# Side-chain changes in a minibinder against a C40 family peptidase

The target was a C40 family peptidase from Mycobacteriales, possibly one domain of the protein: MTRAAATVEPPPPPAPVQASAPPPEPTPAAGSPVGAAAVAAAKSQLGTPYVWGGAAPGGFDCSGLTSWAYRQAGLEIPRVAADQTVGRQVSYQELQPGDLVLWSGHAAMYAGDGMIIEAGSPVQMNPVRTENLGMTFRGFWRPTG

The starting design was a 63-residue minibinder with four helices: QKELEKLVKKLFKEMKKDMKKQGPDYAKSLKRPEYYAWPFKEWLIRNGLFKKEYMKTFMKLVQ

Predicted structure:
């Protein structure tokens, strides 16, 4: 009869490093009146179709929505997403409503509460993210400084 | 795969033809074809043609 000696169970492998843990939410902040007004303008367009070259109610592309929204708030920003790295670059923790979330080929606007608003099919709200189709992330930008 | 790449290239050309009808090509001045990734995804969705593998293939082609 072979009674195994108390076999020392190998130590469990170290827990895998959680690379996909949800990021902590940004610090709540009211943001500027201009940023808040831009968010309100963008939210008024939820449901609008995606239209290449669109920059007005009825149809928007990505940077058409962000530039249009800021114009309603009284601030001009460039029309093309690649040029929208304006004002001050902010960290994820500093995000406030109105901050732009930019990639090499896309632009979205932080709407607060961990959400962005962006022109897809249709204009819609999604959780904030830095991954986007493999495009280069260009940071978070506050047009008001 | 070679056949998938040919299909994705064809779909991208069709999107580019549609974009010329709609207005200026803002991404052309940027010299980086990855700037078409979002419009291509949205065009595929609008036309009922979206598959994740098409976007993966597109991004490989534009690297």
């Amino acid at each position: 009869m072979t009674r195994a000696a108390a076999t020392v169970e190998p130590p469990p492998p170290p827990a895998p490093v959680q690379a996909s843990a949800p990021p902590p939410e940004p610090t709540p902040a009211a943001g500027s009146p201009v940023g808040a007004a831009a968010v309100a303008a963008a939210k008024s367009q939820l449901g609008t179709p995606y239209v290449w070259g669109g920059a007005a109610p009825g149809g928007f592309d990505c940077s058409g929505l962000t530039s249009w929204a800021y114009r309603q708030a009284g601030l001009e920003i460039p029309r093309v997403a690649a040029d929208q790295t304006v004002g001050r670059q902010v960290s994820y923790q500093e995000l406030q409503p109105g901050d732009l979330v930019l990639w090499s080929g896309h632009a979205a606007m932080y709407a607060g509460d961990g959400m962005i608003i962006e022109a897809g099919s249709p204009v819609q709200m999604n959780p904030v993210r830095t991954e986007n189709l493999g495009m280069t992330f260009r940071g978070f930008w506050r047009p008001t400084g | 795969q070679k056949e998938l790449e040919k299909l994705v290239k064809k779909l991208f050309k069709e999107m580019k033809k549609d974009m010329k009808k709609q207005g200026p090509d803002y991404a052309k001045s940027l010299k980086r074809p990855e700037y078409y990734a979002w419009p291509f995804k949205e065009w595929l969705i609008r036309n009922g043609l979206f598959k994740k593998e098409y976007m993966k293939t597109f991004m490989k082609l534009v690297q």

The site consisted mostly of loops. Target Y50 and W52 offered aromatic surfaces, target L133 and M135 formed a hydrophobic patch, and target S104, G105 and A119 to S121 offered hydroxyl and backbone groups. Binder helix 3 supplied most of the starting contacts, while helices 1 and 2 reached target W52 and helix 4 lay against target L133.

All structures and binding outcomes were computed, not measured. Each mutant was built on and compared with the best design so far, called the template, and its changes were kept only if it ranked higher.

## E42N

The change modeled was E42N, and it appeared to leave binding about the same. In helix 3, binder E42 had rested against target Y50 and G120 and hydrogen-bonded to the side chain and backbone of target S121. Asparagine reproduced these contacts, suggesting that a negative charge was not required here. The starting design remained the template.

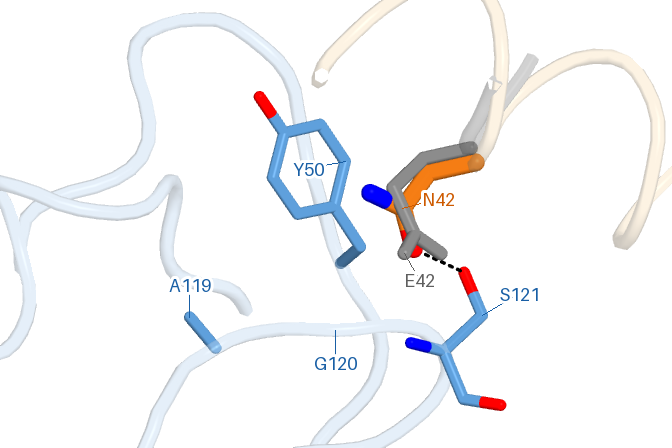
E42N is shown with the old side chain in gray, the new one in orange, and target Y50, A119, G120 and S121 in blue. The close-ups each come from a single predicted structure, whose polar contacts are dashed; only those that persist from model to model count as bonds in the text.

## K41W

K41W was predicted to weaken binding greatly. Binder K41, in helix 3, had lain against target L133, as the long aliphatic part of a lysine can. The rigid indole may have been too bulky for that space, but the mutant could not be placed reliably on the target, so its contacts were unknown.

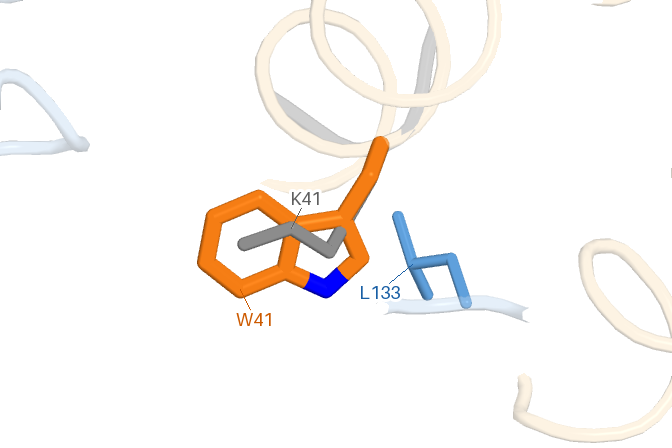
K41W is laid onto the template's pose beside target L133.

## Q22F/Y35F

The model suggested that Q22F/Y35F left affinity lower than before. Binder Q22 in helix 1 had only grazed target W52, and F22 found no consistent partner. In helix 3, binder F35 kept the tyrosine's contacts with target A82 and S104 but not G105. Neither phenylalanine gained a partner, and their effects could not be separated.

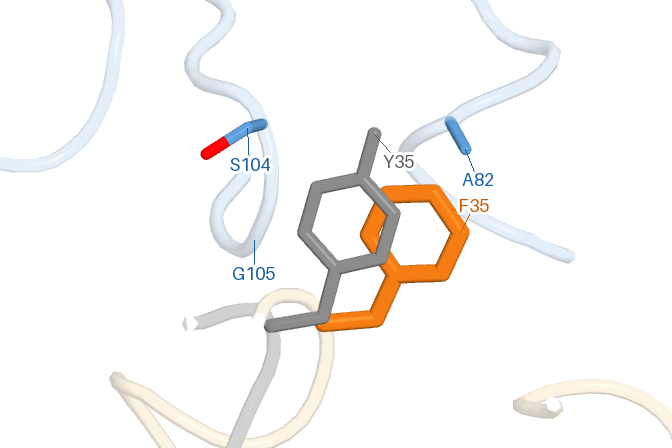
Y35F is shown with target A82, S104 and G105.

## M19Y

Under M19Y, the predicted interface became neither clearly stronger nor weaker. Methionine and tyrosine both lay against target W52 from helix 1, so either a flexible chain or a ring seemed able to cover the indole. A new hydrogen bond from binder Y26 to target R79 brought no net advantage.

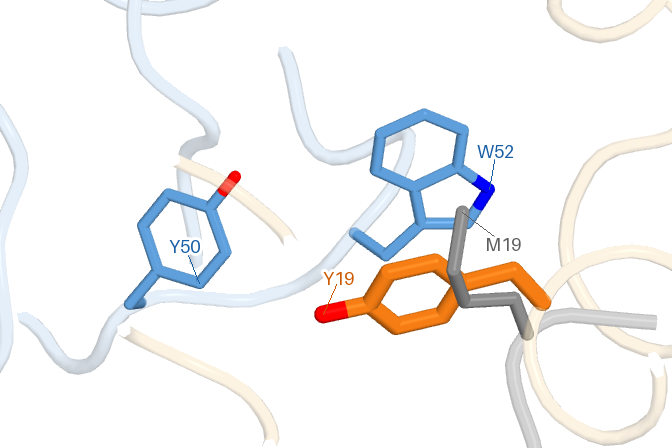
M19Y is shown with target Y50 and W52.

## P24D/A37L

When P24D/A37L was modeled, binding appeared essentially unaffected. The change in helix 2 removed a hydrogen bond between the backbone of binder P24 and target W52. In helix 3, binder L37 kept the alanine's contact with target M135 and also reached target L133. The loss and the gain may have offset each other.

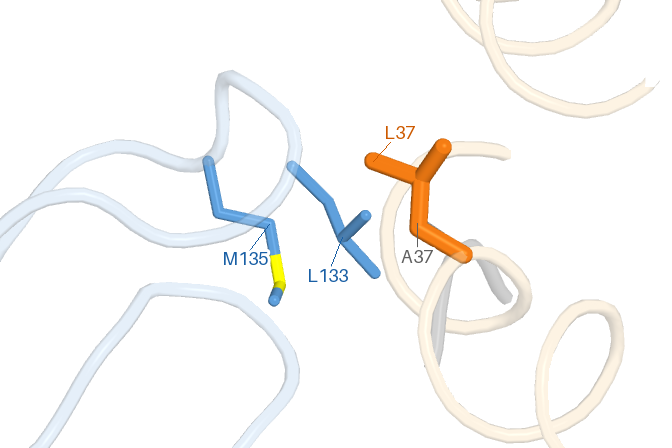
A37L is shown with target L133 and M135.

## Y35D

Y35D greatly improved predicted binding, and this mutant became the template. Binder Y35 had pressed against target A82, S104 and G105, whereas the aspartate only brushed them. Meanwhile, binder M15, D18 and Q22 gained packing against target W52, although binder Y26 and W38 lost some contacts.

The benefit therefore seemed indirect. Removing a large ring from beside these small target residues may have let the binder settle with helix 1 closer to target W52.

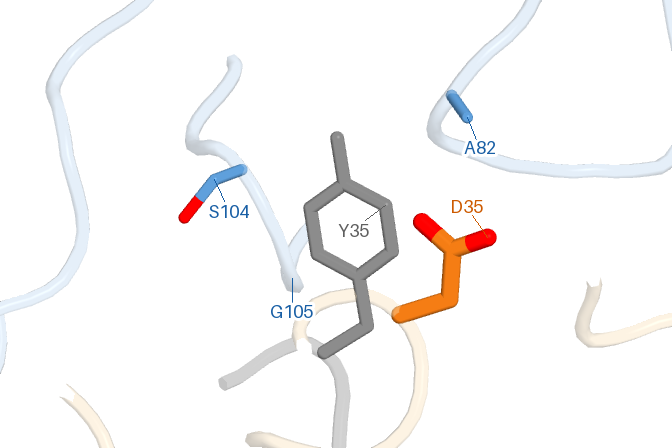
Y35D is shown with target A82, S104 and G105.

## E34N/M59I

The model put the affinity of E34N/M59I far below the template's. Binder E34 in helix 3 had packed against target S104, but N34 only skimmed target S104 and M135. In helix 4, binder M59 had covered target G134 and M135, whereas the branched isoleucine met target L133 and G134. A backbone hydrogen bond between binder W38 and target G105 also disappeared. Either change could have unsettled this side of the interface.

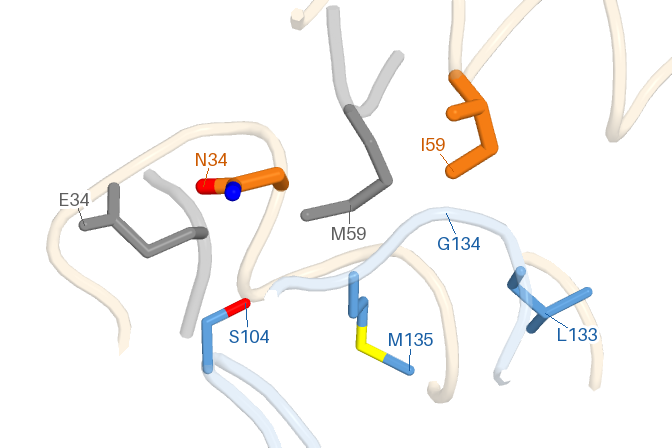
M59I and E34N are shown with target S104, L133, G134 and M135.

## M15L/Q22D

Under M15L/Q22D, the computed interface became much weaker. Both helix 1 positions still contacted target W52, so their own contacts did not explain the result. Elsewhere, hydrogen bonds were lost between the backbone of binder P39 and target W52, and between binder Q63 and the backbone of target T136.

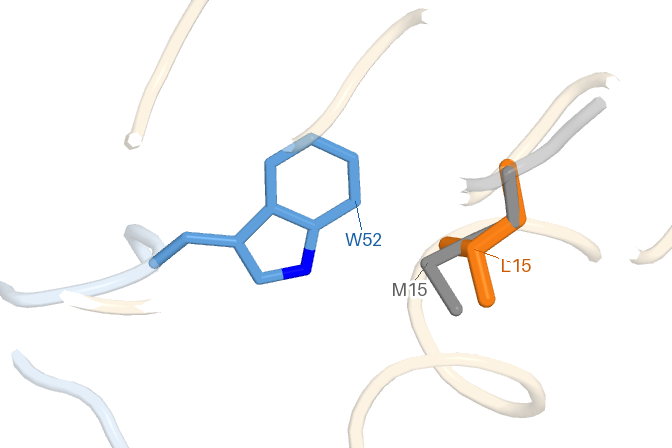
M15L is shown with target W52.

## M15F/G23A

The pair modeled here was M15F/G23A, and it appeared to enhance binding. Binder F15 kept the methionine's contact with target W52, and binder A23, in the loop after helix 1, packed on the same residue where glycine had made no stable contact. A ring and an added methyl group plausibly covered the indole better, though neither was tested alone. Both joined Y35D in the template.

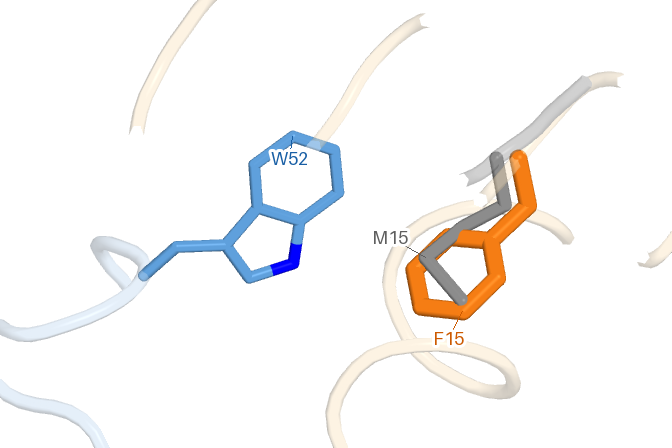
M15F is shown with target W52.

## D35V/M55V

D35V/M55V weakened predicted binding. Like the aspartate, binder V35 made only light contact with target A82, S104 and G105, and binder V55 in helix 4 still met target L133. The losses lay elsewhere and included hydrogen bonds from binder W38 to target G105 and from binder Q63 to target S104. This mutant could not show which valine was responsible.

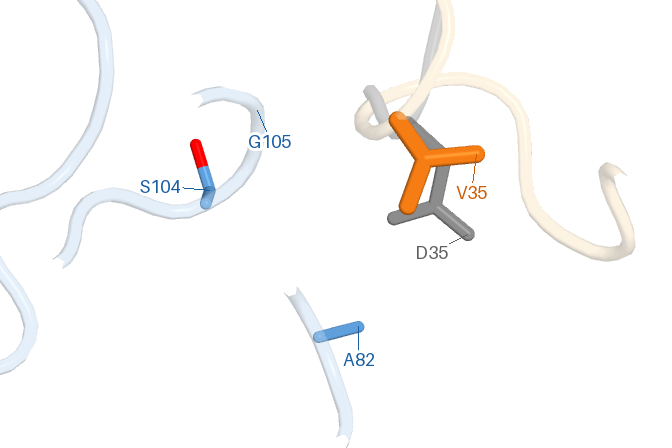
D35V is shown with target A82, S104 and G105.

## M19Q/D35Y

The model suggested that M19Q/D35Y left affinity far lower than before. Binder Q19 stayed against target W52 and added a hydrogen bond through its own backbone. The restored binder Y35 again pressed on target A82 and S104, while binder F15, Q22 and A23 lost their packing on target W52. This roughly reversed the effect of Y35D and supported the idea that a ring at position 35 displaced helix 1, although M19Q may have contributed.

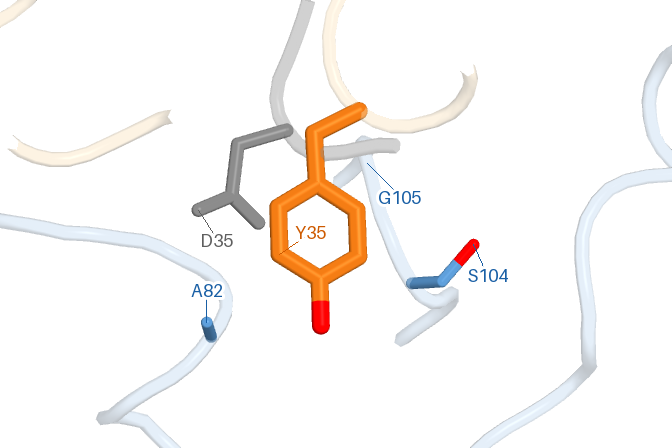
D35Y is shown with target A82, S104 and G105.

## Y26E

Under Y26E, the interface was predicted to become much weaker. In this template, binder Y26 in helix 2 lay against target W52, G53 and D61 and hydrogen-bonded to that aspartate. Glutamate kept the contact with target G53 and formed a salt bridge with target R79, but it placed a negative charge near target D61. Repulsion and lost aromatic packing probably outweighed the new ion pair.

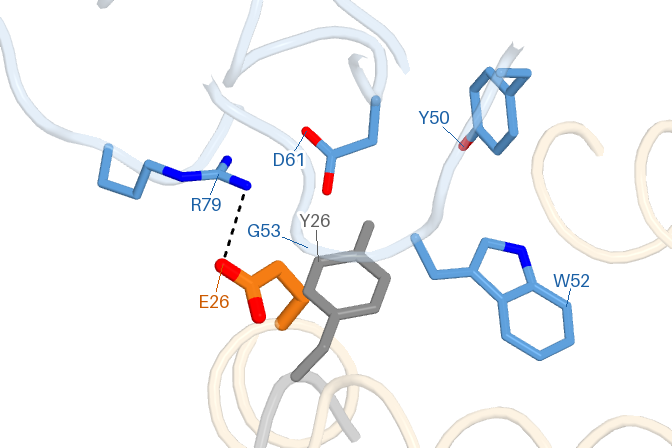
Y26E is shown with target Y50, W52, G53, D61 and R79.

## Q22Y/K56L

When Q22Y/K56L was modeled, it appeared to enhance binding, and both changes entered the template. In helix 4, binder K56 had only grazed target L133 and G134, whereas leucine settled against target L133, a natural hydrophobic partner. Binder Y22 made no lasting contact, and binder F15 and A23 lost their packing on target W52 as binder R46 moved onto it. The leucine offered the simpler explanation, but its contribution was not isolated.

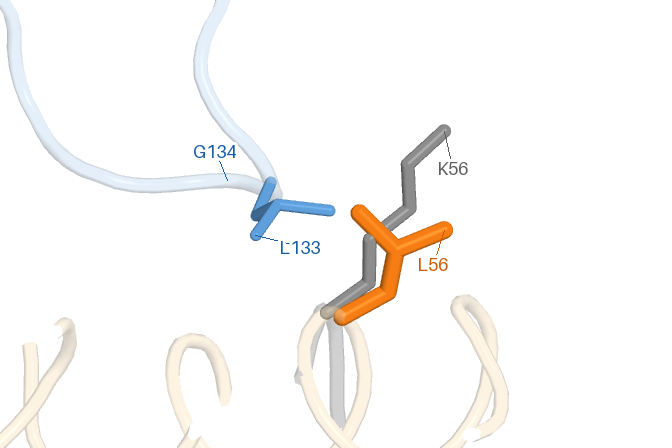
K56L is shown with target L133 and G134.

## E42P

E42P sharply weakened predicted binding. Binder E42 had contacted target Y50, W52 and G120 and hydrogen-bonded to target S121, but proline kept only the contact with target Y50. Unlike the asparagine tolerated earlier, proline has no polar side-chain group. It also lacks a backbone NH and may have distorted helix 3.

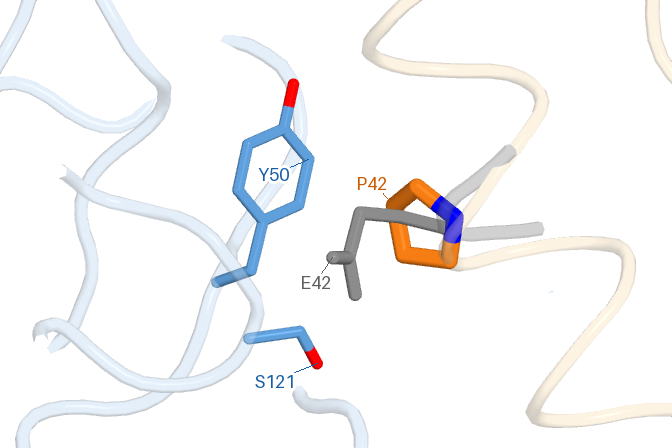
E42P is shown with target Y50 and S121, with the template laid onto the mutant's pose.

## P39I

The model indicated that P39I lowered affinity. The backbone of binder P39, in helix 3, had hydrogen-bonded to target W52, and isoleucine replaced that bond with packing. Binder R46 lost its packing on target W52, while binder F15 and A23 regained theirs. The compact proline may have held the backbone in a better position against the indole.

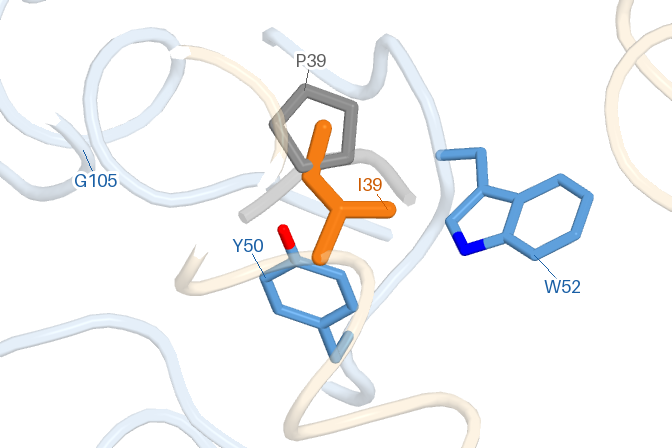
P39I is shown with target Y50, W52 and G105.

## A23M/Q63L

Under A23M/Q63L, the modeled interface became far weaker. Binder M23 packed against target W52, which the alanine had only brushed in this template. At the C-terminus, binder Q63 had rested on target M135 and hydrogen-bonded to target S104 and T136 and to the backbone of target G134 and T136. Leucine, whose side chain cannot form such bonds, scarcely reached target T136. Loss of this network was the likelier cause, although A23M could not be excluded.

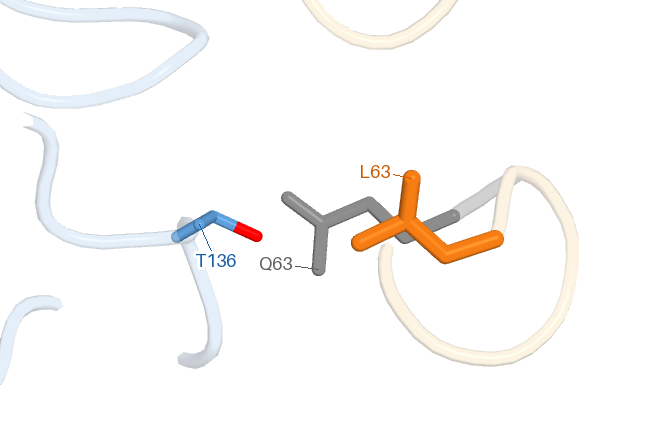
Q63L is shown with target T136, with the template laid onto the mutant's pose.

## M55V

Modeled on its own, M55V appeared to impair binding. Valine still touched target L133, as methionine had, but binder F50 lost its contact there and binder W38 lost its backbone hydrogen bond to target G105. The short, branched side chain may have supported the surrounding packing less well. The same bond had been lost in D35V/M55V, so that earlier decline need not have come from D35V.

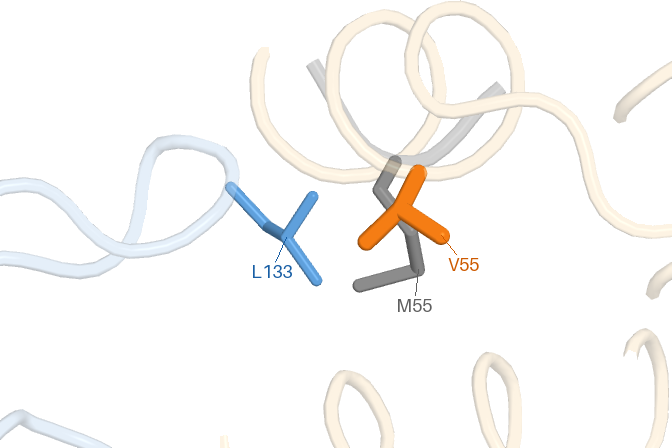
M55V is shown with target L133.

## M15F/Q22Y/G23A/Y35D/K56L

The best design carried these five changes. Its interface was predicted with confidence, and its computed binding was far better than that of the starting design.

Its sequence was: QKELEKLVKKLFKEFKKDMKKYAPDYAKSLKRPEDYAWPFKEWLIRNGLFKKEYMLTFMKLVQ

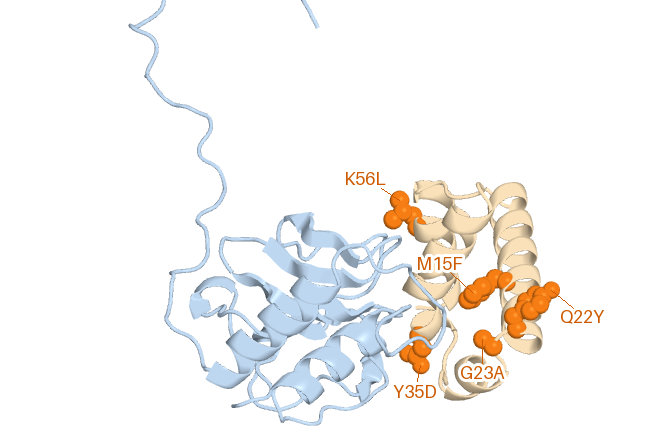
The final complex is shown with the target in pale blue, the binder in pale orange, and side chains that differ from the start as orange spheres.

## What the predictions favored at this site

The predictions favored an interface centered on binder helix 3. Binder W38, which was never varied, packed against target Y50, H106, E118 and M135 and hydrogen-bonded to the backbone of target G105 and A119. Proline was preferred to isoleucine at binder position 39, and position 42 suited a hydrogen-bonding partner for target S121, either glutamate or asparagine. At binder position 35, a small aspartate making little contact did far better than tyrosine.

Around this core, the favored design covered target W52 with binder M19, Y26, W43 and R46. It met the target loop from L133 to M135 with binder A37, K41, F50, M55, L56 and M59, mostly hydrophobic side chains, and with the polar amide of binder Q63. Binder F15 and A23 were favored as a pair, though neither packed on the target in the final model.

The single changes argued against tyrosine at binder position 35, tryptophan at 41, proline at 42, valine at 55 and a negative charge at 26, close to target D61. Leucine at binder position 63 was also disfavored, but only as part of a pair, as were the changes in E34N/M59I and M15L/Q22D.